Side-chain swaps in a nanobody against a Bacteroides UPF0033 domain-containing protein

Target sequence: MKTINTCEEIRYNPLVPAVAAIATAKPGESIKIIMNDSSAFSDIKAYLSEQKIGFREIYDGEKMSLEFTKHEAI

Starting nanobody: EVQLVESGGGLVQPGGSLRLSCTASGMISDYLWVGWYRQAPGNQRELAATIFLGTMYKYADSVKGRFTISRDKNTVYLQMNSLKPEDTAVYYCHLVTLDDNDELVHYWGQGTQVTVSS

Structure prediction before any mutation:
């Protein structure tokens, strides 16, 4: 499982490292994205829903995480 | 090497409109993120608008309904309508892509000044 922590991103939007993680992930790879920005979290959820990718939400204090598996190649 | 050339800034009255352009002058293999950041004097740089992952759009709450980001090939536009004094800032074009090793490359424009003053 590939884990990306966006909470330390202060110069760009937290979406940038999240977007990179999604873009570089291989088909069938599991990804965990850790965020502390609720607006960015919602944007990634919207993207995953649009792509019909199931995801799990994990809340731990100020941190919120998405876990999902990228679609397999056909 | 990619270079970003920005244009369209200037001085405008409140309620006016401006259209910013940002053109990439080199070859770009992938676009992960294109967008506009802005920085007012004394403030941190903030995201105004972006297109990411090909199909997703995000706007700062302060510009929703007034600004529209769009893209045509190597050029990214920011249409700014109903401009307010608080929109006064330097606007920066930002592009993120991948190199041949799947590593992020960040490109920034030099910035274009937008001033909204009565």
């Amino acid at each position: 499982m590939k884990t990306i922590n966006t909470c330390e991103e202060i110069r760009y939007n937290p979406l940038v490292p999240a977007v990179a993680a999604i873009a570089t992930a291989k088909p069938g790879e599991s990804i965990k994205i850790i965020m502390n920005d609720s607006s960015a979290f919602s944007d990634i959820k919207a993207y995953l829903s649009e792509q019909k990718i199931g995801f799990r939400e994990i809340y731990d204090g100020e941190k919120m995480s998405l876990e999902f598996t990228k679609h397999e190649a056909i | 090497e990619v270079q970003l050339v920005e244009s369209g800034g200037g001085l405008v009255q409140p309620g006016g409109s401006l259209r910013l352009s940002c053109t990439a002058s080199g070859m770009i293999s992938d676009y992960l993120w294109v967008g506009w950041y802005r920085q007012a004097p004394g403030n941190q740089r903030e995201l105004a608008a972006t297109i990411f992952l090909g199909t997703m759009y995000k706007y700062a709450d302060s510009v929703k309904g007034r600004f529209t980001i769009s893209r045509d090939k190597n050029t990214v536009y920011l249409q700014m309508n109903s401009l307010k004094p608080e929109d006064t800032a330097v606007y920066y074009c930002h592009l993120v892509t991948l190199d041949d090793n799947d590593e992020l490359v960040h490109y920034w424009g030099q910035g274009t000044q937008v001033t909204v003053s009565s």

Nothing here was measured: all structures and binding outcomes are computational predictions.

1. The first candidate made the binder swaps W33L/L53F. Trp33 in CDR1 had touched target Asn13, Leu15 and Val16, and Leu53 in CDR2 target Val19, Ile22 and Tyr47. Against the start, the pair was predicted to bind better and became the current lead. Leu33 met target Leu15, Val16 and Val19, while Phe53 kept its predecessor's partners. Both plausibly suited this nonpolar helical surface, though neither could be credited alone.

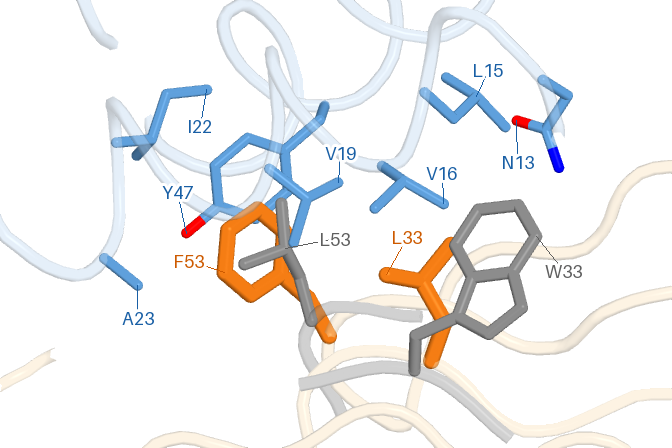
W33L/L53F, with old side chains gray, new ones orange, and target residues including Leu15, Val16, Val19 and Tyr47 blue. Throughout, dashed lines are the polar contacts of just the one model drawn; some don't hold up in repeat predictions, and the text doesn't count them.

2. L32I/L33A changed CDR1, where Leu32 had touched target Val19 and Ala23, and Leu33 target Leu15, Val16 and Val19. It was likely a setback, so the current lead stayed. Ile32 met target Val19 and Ala20, but Ala33 made no lasting contact, its methyl group probably too short to reach.

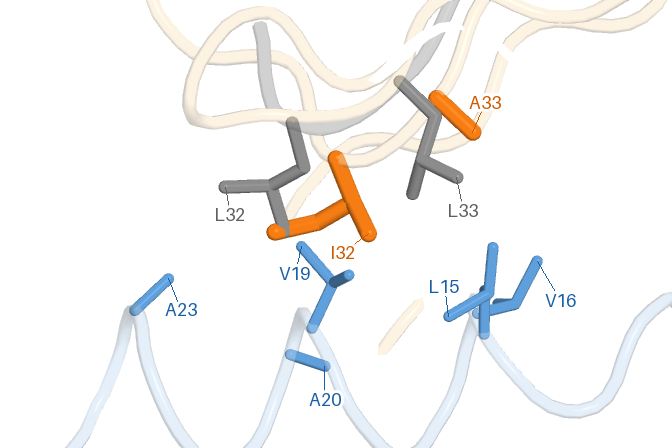
L32I/L33A beside target Leu15, Val16, Val19, Ala20 and Ala23.

3. L98I/L104F altered CDR3, where Leu98 had rested on target Thr24 and Leu104 on target Ala20. The predicted binding call was a loss. Phe104 reached both those residues, but Ile98 only grazed target Ala23, and binder Tyr37 lost a hydrogen bond to target Asn13. Both swaps stayed nonpolar, suggesting that shape mattered.

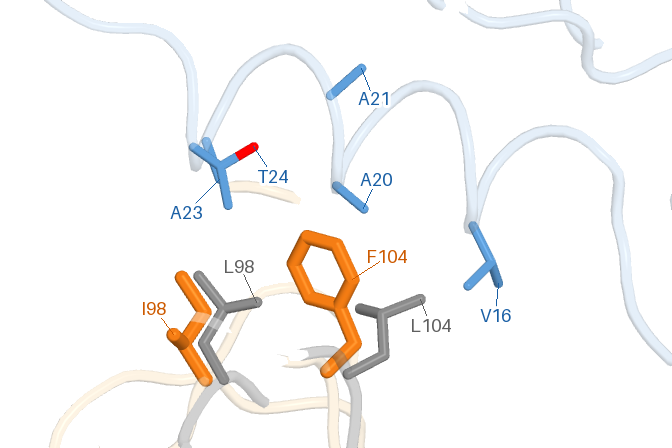
L98I/L104F beside target Ala20, Ala23 and Thr24.

4. T55L/K58M lay in CDR2. Thr55 had brushed target Glu50, while Lys58 had touched target Leu15, hydrogen-bonded to Ser39 and formed a salt bridge with Asp43. Against the current lead, predicted binding was far worse. Leu55 skimmed target Tyr47 and Gln51, and Met58 lay against target Leu15 and Asp43 with neither polar bond. Removing the charged partner of that aspartate was the likeliest cost.

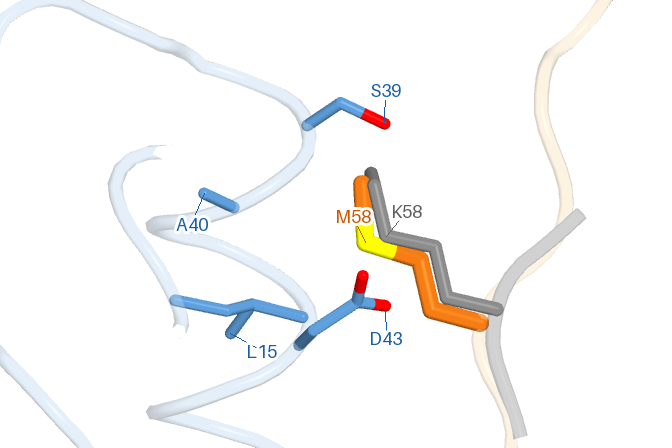
K58M beside target Leu15, Ser39 and Asp43.

5. V96M/L104I replaced CDR3 residues Val96, which had no stable contact, and Leu104, which had touched target Ala20. The pair was likely an improvement and became the current lead. Met96 reached target Val19 and Ala20, Ile104 met target Ala20 and Thr24, and binder Tyr37 and His94 gained contact with target Tyr12. The longer, flexible methionine may have filled a gap, though its effect was not isolated.

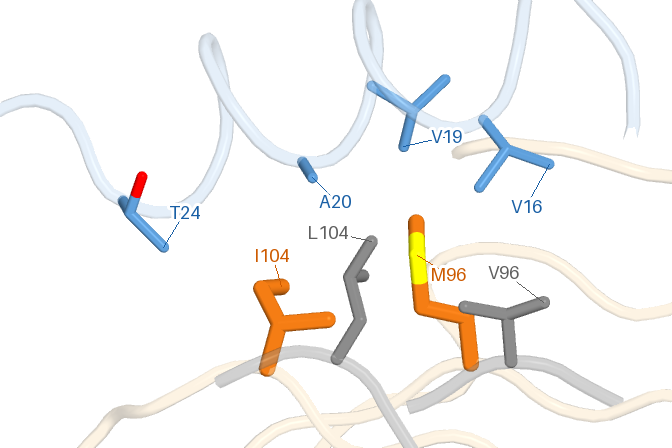
V96M/L104I beside target Val16, Val19, Ala20 and Thr24.

6. F52M/I104P replaced Phe52 in CDR2, which had lain against target Leu15, Val19 and Asp43, and Ile104, against target Ala20 and Thr24. The computed binding call was a loss. Met52 no longer reached target Asp43, nor Pro104 target Thr24. Less coverage could explain this, as could proline's constraint on the CDR3 backbone.

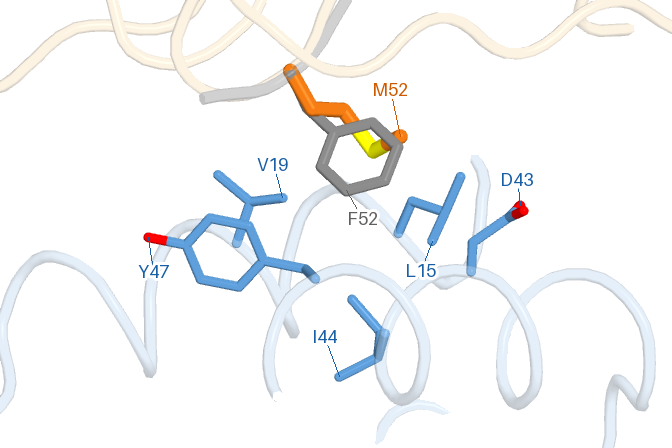
F52M beside target Leu15, Val19 and Asp43.

7. I104Y/H106D changed Ile104, next to target Ala20 and Thr24, and His106, next to Tyr12 in a target loop. It was predicted to bind far worse than the current lead. Tyr104 met target Arg11, Val16 and Ala20, and Asp106 formed a salt bridge with that arginine. Binder positions 94 and 106 both lost target Tyr12, for which the new charge pair apparently could not compensate.

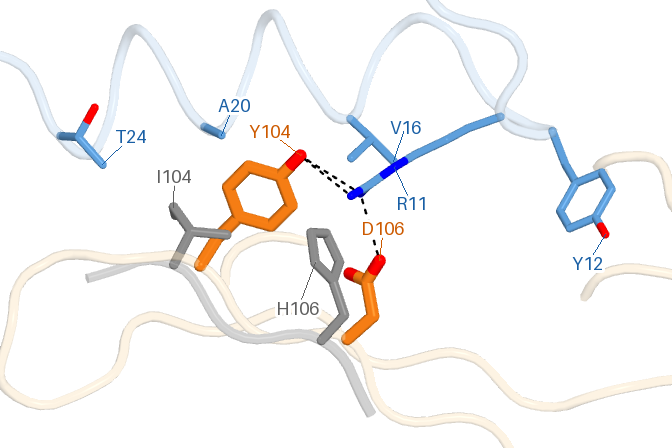
I104Y/H106D beside target Arg11, Tyr12, Val16 and Ala20.

8. L33P/F53Y replaced Leu33, on target Leu15, Val16 and Val19, and Phe53, on target Val19, Ile22 and Tyr47. This was likely a large setback. The nanobody shifted on the target, leaving Pro33 on target Val16 and Ala20 and Tyr53 on target Tyr47 alone. Proline may have distorted CDR1, and tyrosine's hydroxyl may have been costly to bury.

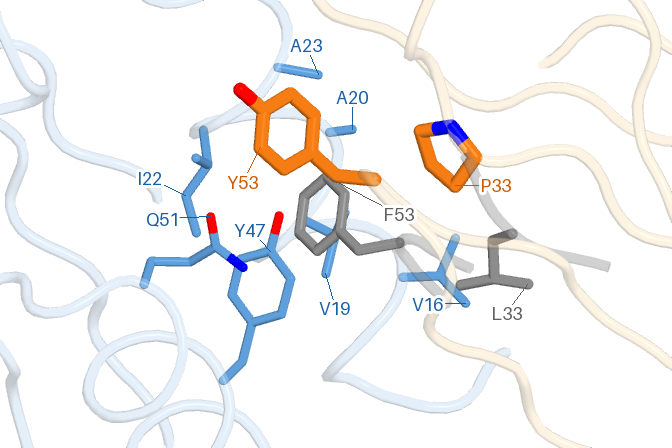
L33P/F53Y beside target Val16, Val19, Ala20, Ile22 and Tyr47.

9. F53A/Y57I changed two CDR2 aromatics: Phe53 had spanned target Val19, Ile22 and Tyr47, while Tyr57 had no persistent contact. The modelled binding call was a loss. Ala53 retained only target Tyr47, and Ile57 remained unengaged. The missing ring at 53 was the likelier cause, although an indirect effect from 57 was possible.

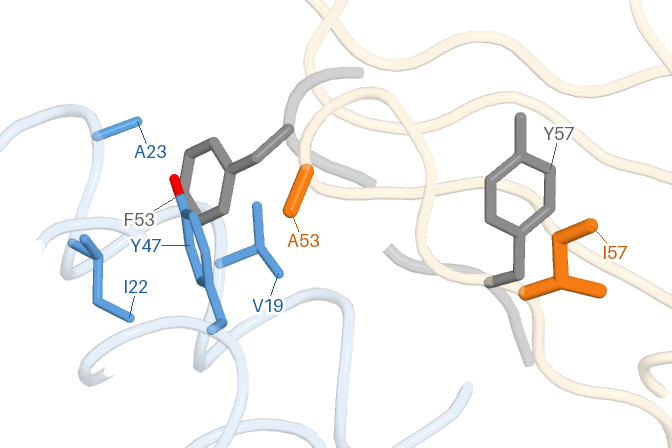
F53A/Y57I with target Val19, Ile22, Ala23 and Tyr47.

10. L33V/F53E exchanged Leu33 and Phe53, which together had covered target Leu15, Val16, Val19, Ile22 and Tyr47. Relative to the current lead, computed binding was far worse. Val33 only brushed target Val16 and Val19. Glu53 hydrogen-bonded to target Tyr47 but lost the aliphatic partners. A shorter chain and a charge probably both fitted this hydrophobic patch poorly.

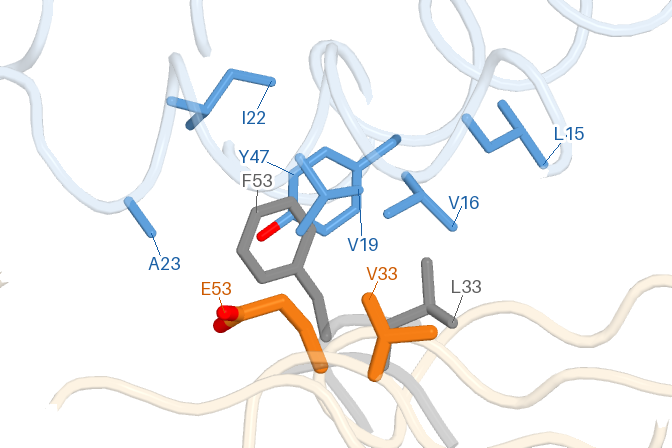
L33V/F53E beside target Val16, Val19, Ile22 and Tyr47.

11. L33E/F52H replaced two residues sharing target Leu15 and Val19; Leu33 had also touched target Val16, and Phe52 target Asp43. It was likely a setback. Glu33 grazed target Asn13 and Val16, His52 kept only the shared pair, and binder Lys58 lost its salt bridge. More polar side chains presumably made poorer cover for nonpolar ones.

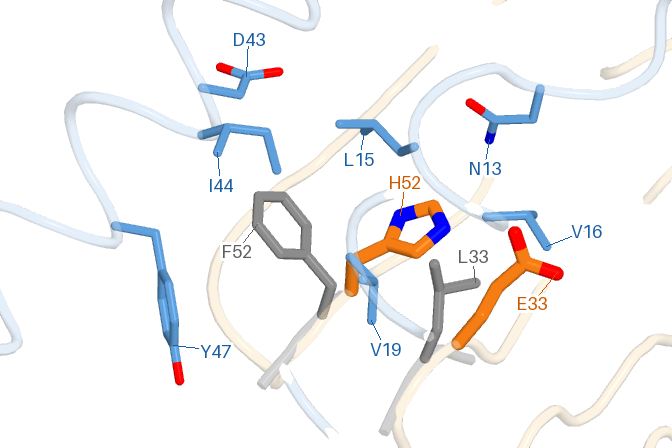
L33E/F52H beside target Asn13, Leu15, Val16, Val19 and Asp43.

12. L33I/F53A again varied Leu33, on target Leu15, Val16 and Val19, and Phe53, on target Val19, Ile22 and Tyr47. The predicted call on binding was a loss. Ile33 missed target Leu15, and Ala53 held only target Tyr47. As in candidate 9, alanine seemed too small to span the patch.

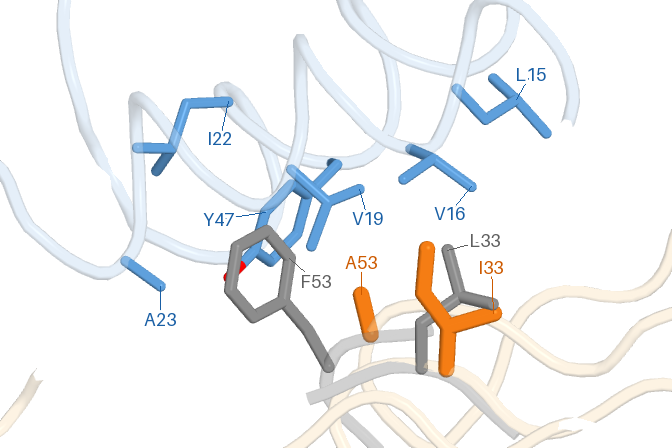
L33I/F53A beside target Leu15, Val19, Ile22 and Tyr47.

13. F52W/L98W replaced Phe52, which had touched target Leu15, Val19 and Asp43, and Leu98, by now scarcely reaching target Thr24. The pair was predicted to bind better and became the current lead. Trp52 added target Ile44 and Tyr47, while Trp98 settled on target Ala23 and Thr24. The broad indole rings probably buried more helical surface, although either might have contributed most.

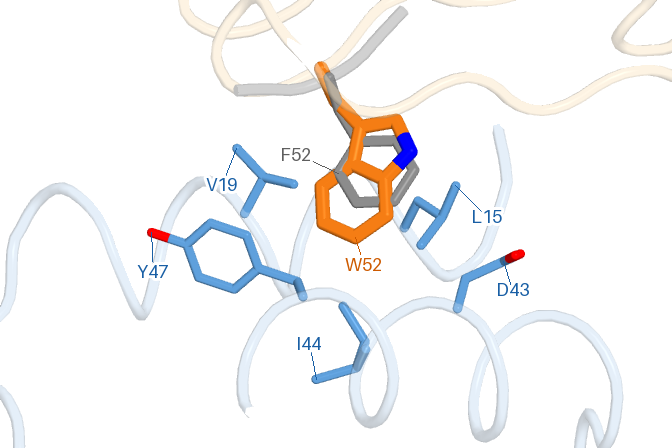
F52W beside target Leu15, Val19, Asp43, Ile44 and Tyr47.

14. W52Y/M56V changed Trp52, which had spanned target Leu15, Val19, Asp43, Ile44 and Tyr47, and Met56, on target Ala46 and Tyr47. It was likely a major setback. Tyr52 hydrogen-bonded to the backbone of target Asp43 but lost target Ile44 and Tyr47, and Val56 lost target Ala46. One hydrogen bond apparently did not repay the missing packing.

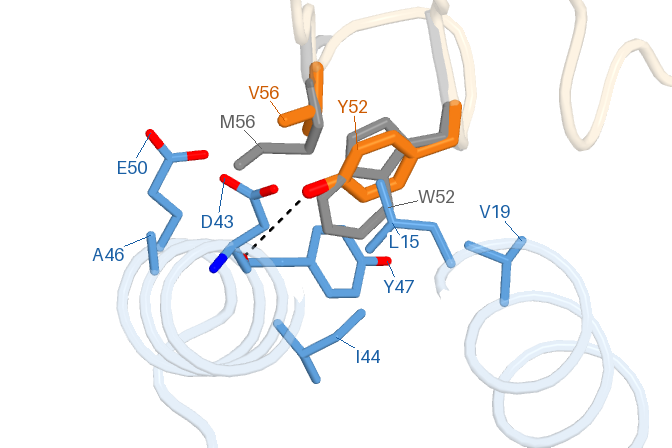
W52Y/M56V beside target Asp43, Ile44, Ala46 and Tyr47.

15. L33M/F53D replaced Leu33, now on target Val16 and Val19, and Phe53, now on target Val19, Ile22, Ala23 and Tyr47. The computed binding call was a loss. Met33 added target Leu15, but Asp53 kept only target Tyr47. This pointed to the short, charged aspartate, which is costly to strip of water, as the probable liability.

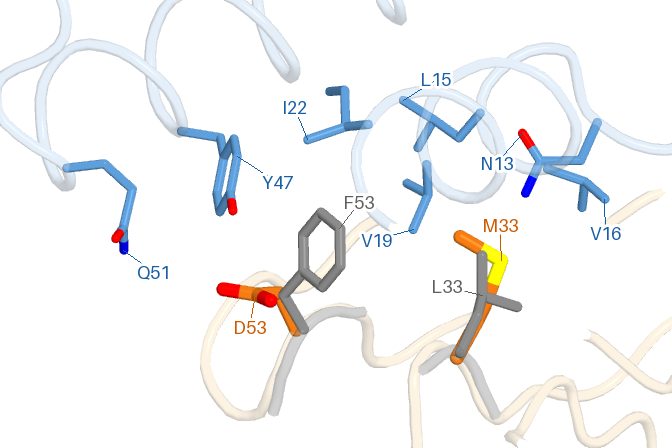
L33M/F53D beside target Leu15, Val16, Val19, Ile22 and Tyr47.

16. W52I/W98L exchanged Trp52, on target Leu15, Val19, Asp43, Ile44 and Tyr47, and Trp98, on target Ala23 and Thr24. Against the current lead, modelled binding was far worse. Ile52 touched only target Leu15, and Leu98 just brushed target Thr24. The smaller aliphatic chains seemed to lack the reach of the rings.

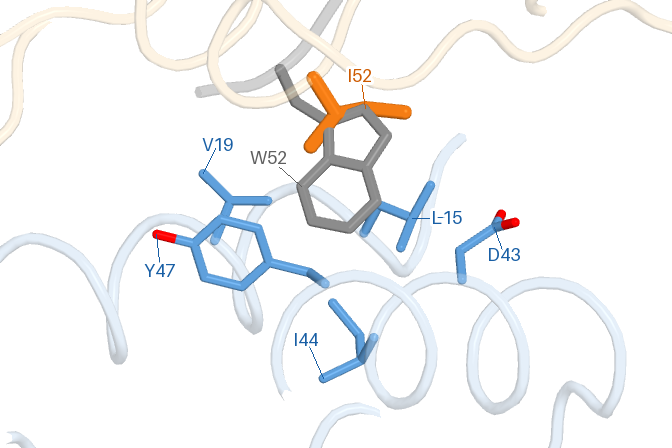
W52I beside target Leu15, Val19, Asp43, Ile44 and Tyr47.

17. W52I/M96V replaced Trp52, with those same partners, and Met96, on target Val19 and Ala20. It was likely a large setback. Ile52 kept only target Val19, Val96 met target Val16 instead, and binder Trp98 lost target Thr24. Together with candidate 16, this suggested a need for a large ring at 52, though neither tested that swap alone.

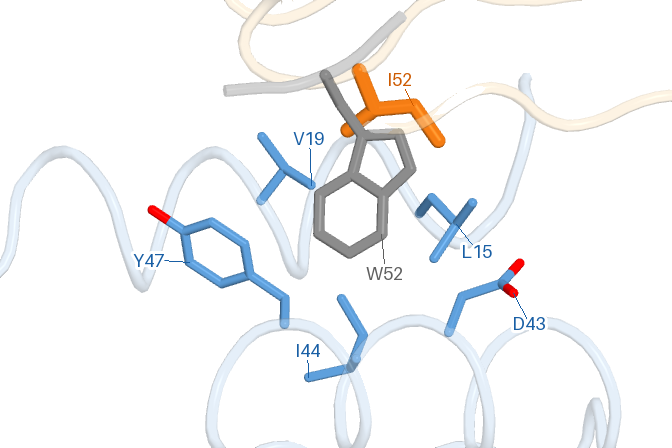
W52I with target Leu15, Val19, Asp43, Ile44 and Tyr47.

Candidate 13 was the best design overall, carrying W33L/F52W/L53F/V96M/L98W/L104I. It was predicted to bind far better than the start, and its interface was modelled with confidence.

Final sequence: EVQLVESGGGLVQPGGSLRLSCTASGMISDYLLVGWYRQAPGNQRELAATIWFGTMYKYADSVKGRFTISRDKNTVYLQMNSLKPEDTAVYYCHLMTWDDNDEIVHYWGQGTQVTVSS

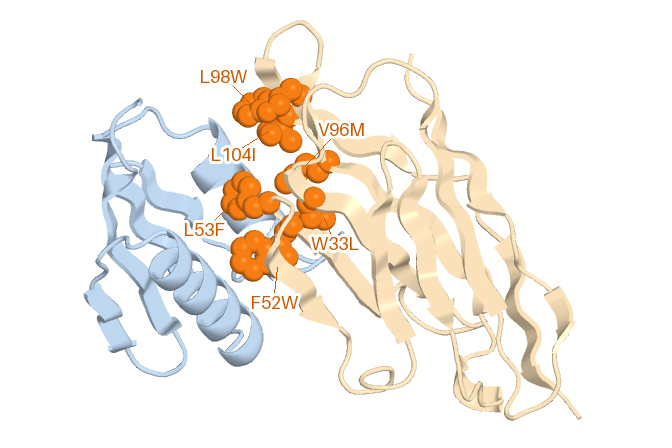
The whole final complex, with the target pale blue, the binder pale orange, and side chains that differ from the start as orange spheres.

The predictions favored broad nonpolar coverage of the target's helices, although each position's preference was inferred from paired swaps. In CDR2, that meant tryptophan at 52, reaching from target Leu15 and Val19 to Ile44 and Tyr47, phenylalanine at 53 over target Val19, Ile22, Ala23 and Tyr47, and methionine at 56 on target Ala46 and Tyr47. Elsewhere, they favored leucine at 33 against target Val16 and Val19, methionine at 96 against target Val19 and Ala20, and tryptophan at 98 with isoleucine at 104 around target Thr24.

They also favored keeping binder Lys58 paired with target Ser39 and Asp43, and the rings of binder Tyr37, His94, His106 and Trp108 around target Tyr12. Candidates were predicted to fare worse with smaller side chains at 52, small or more polar ones at 53, proline at 33 or 104, or short or acidic residues at 33. Trading established packing for a new hydrogen bond or salt bridge was likewise disfavored.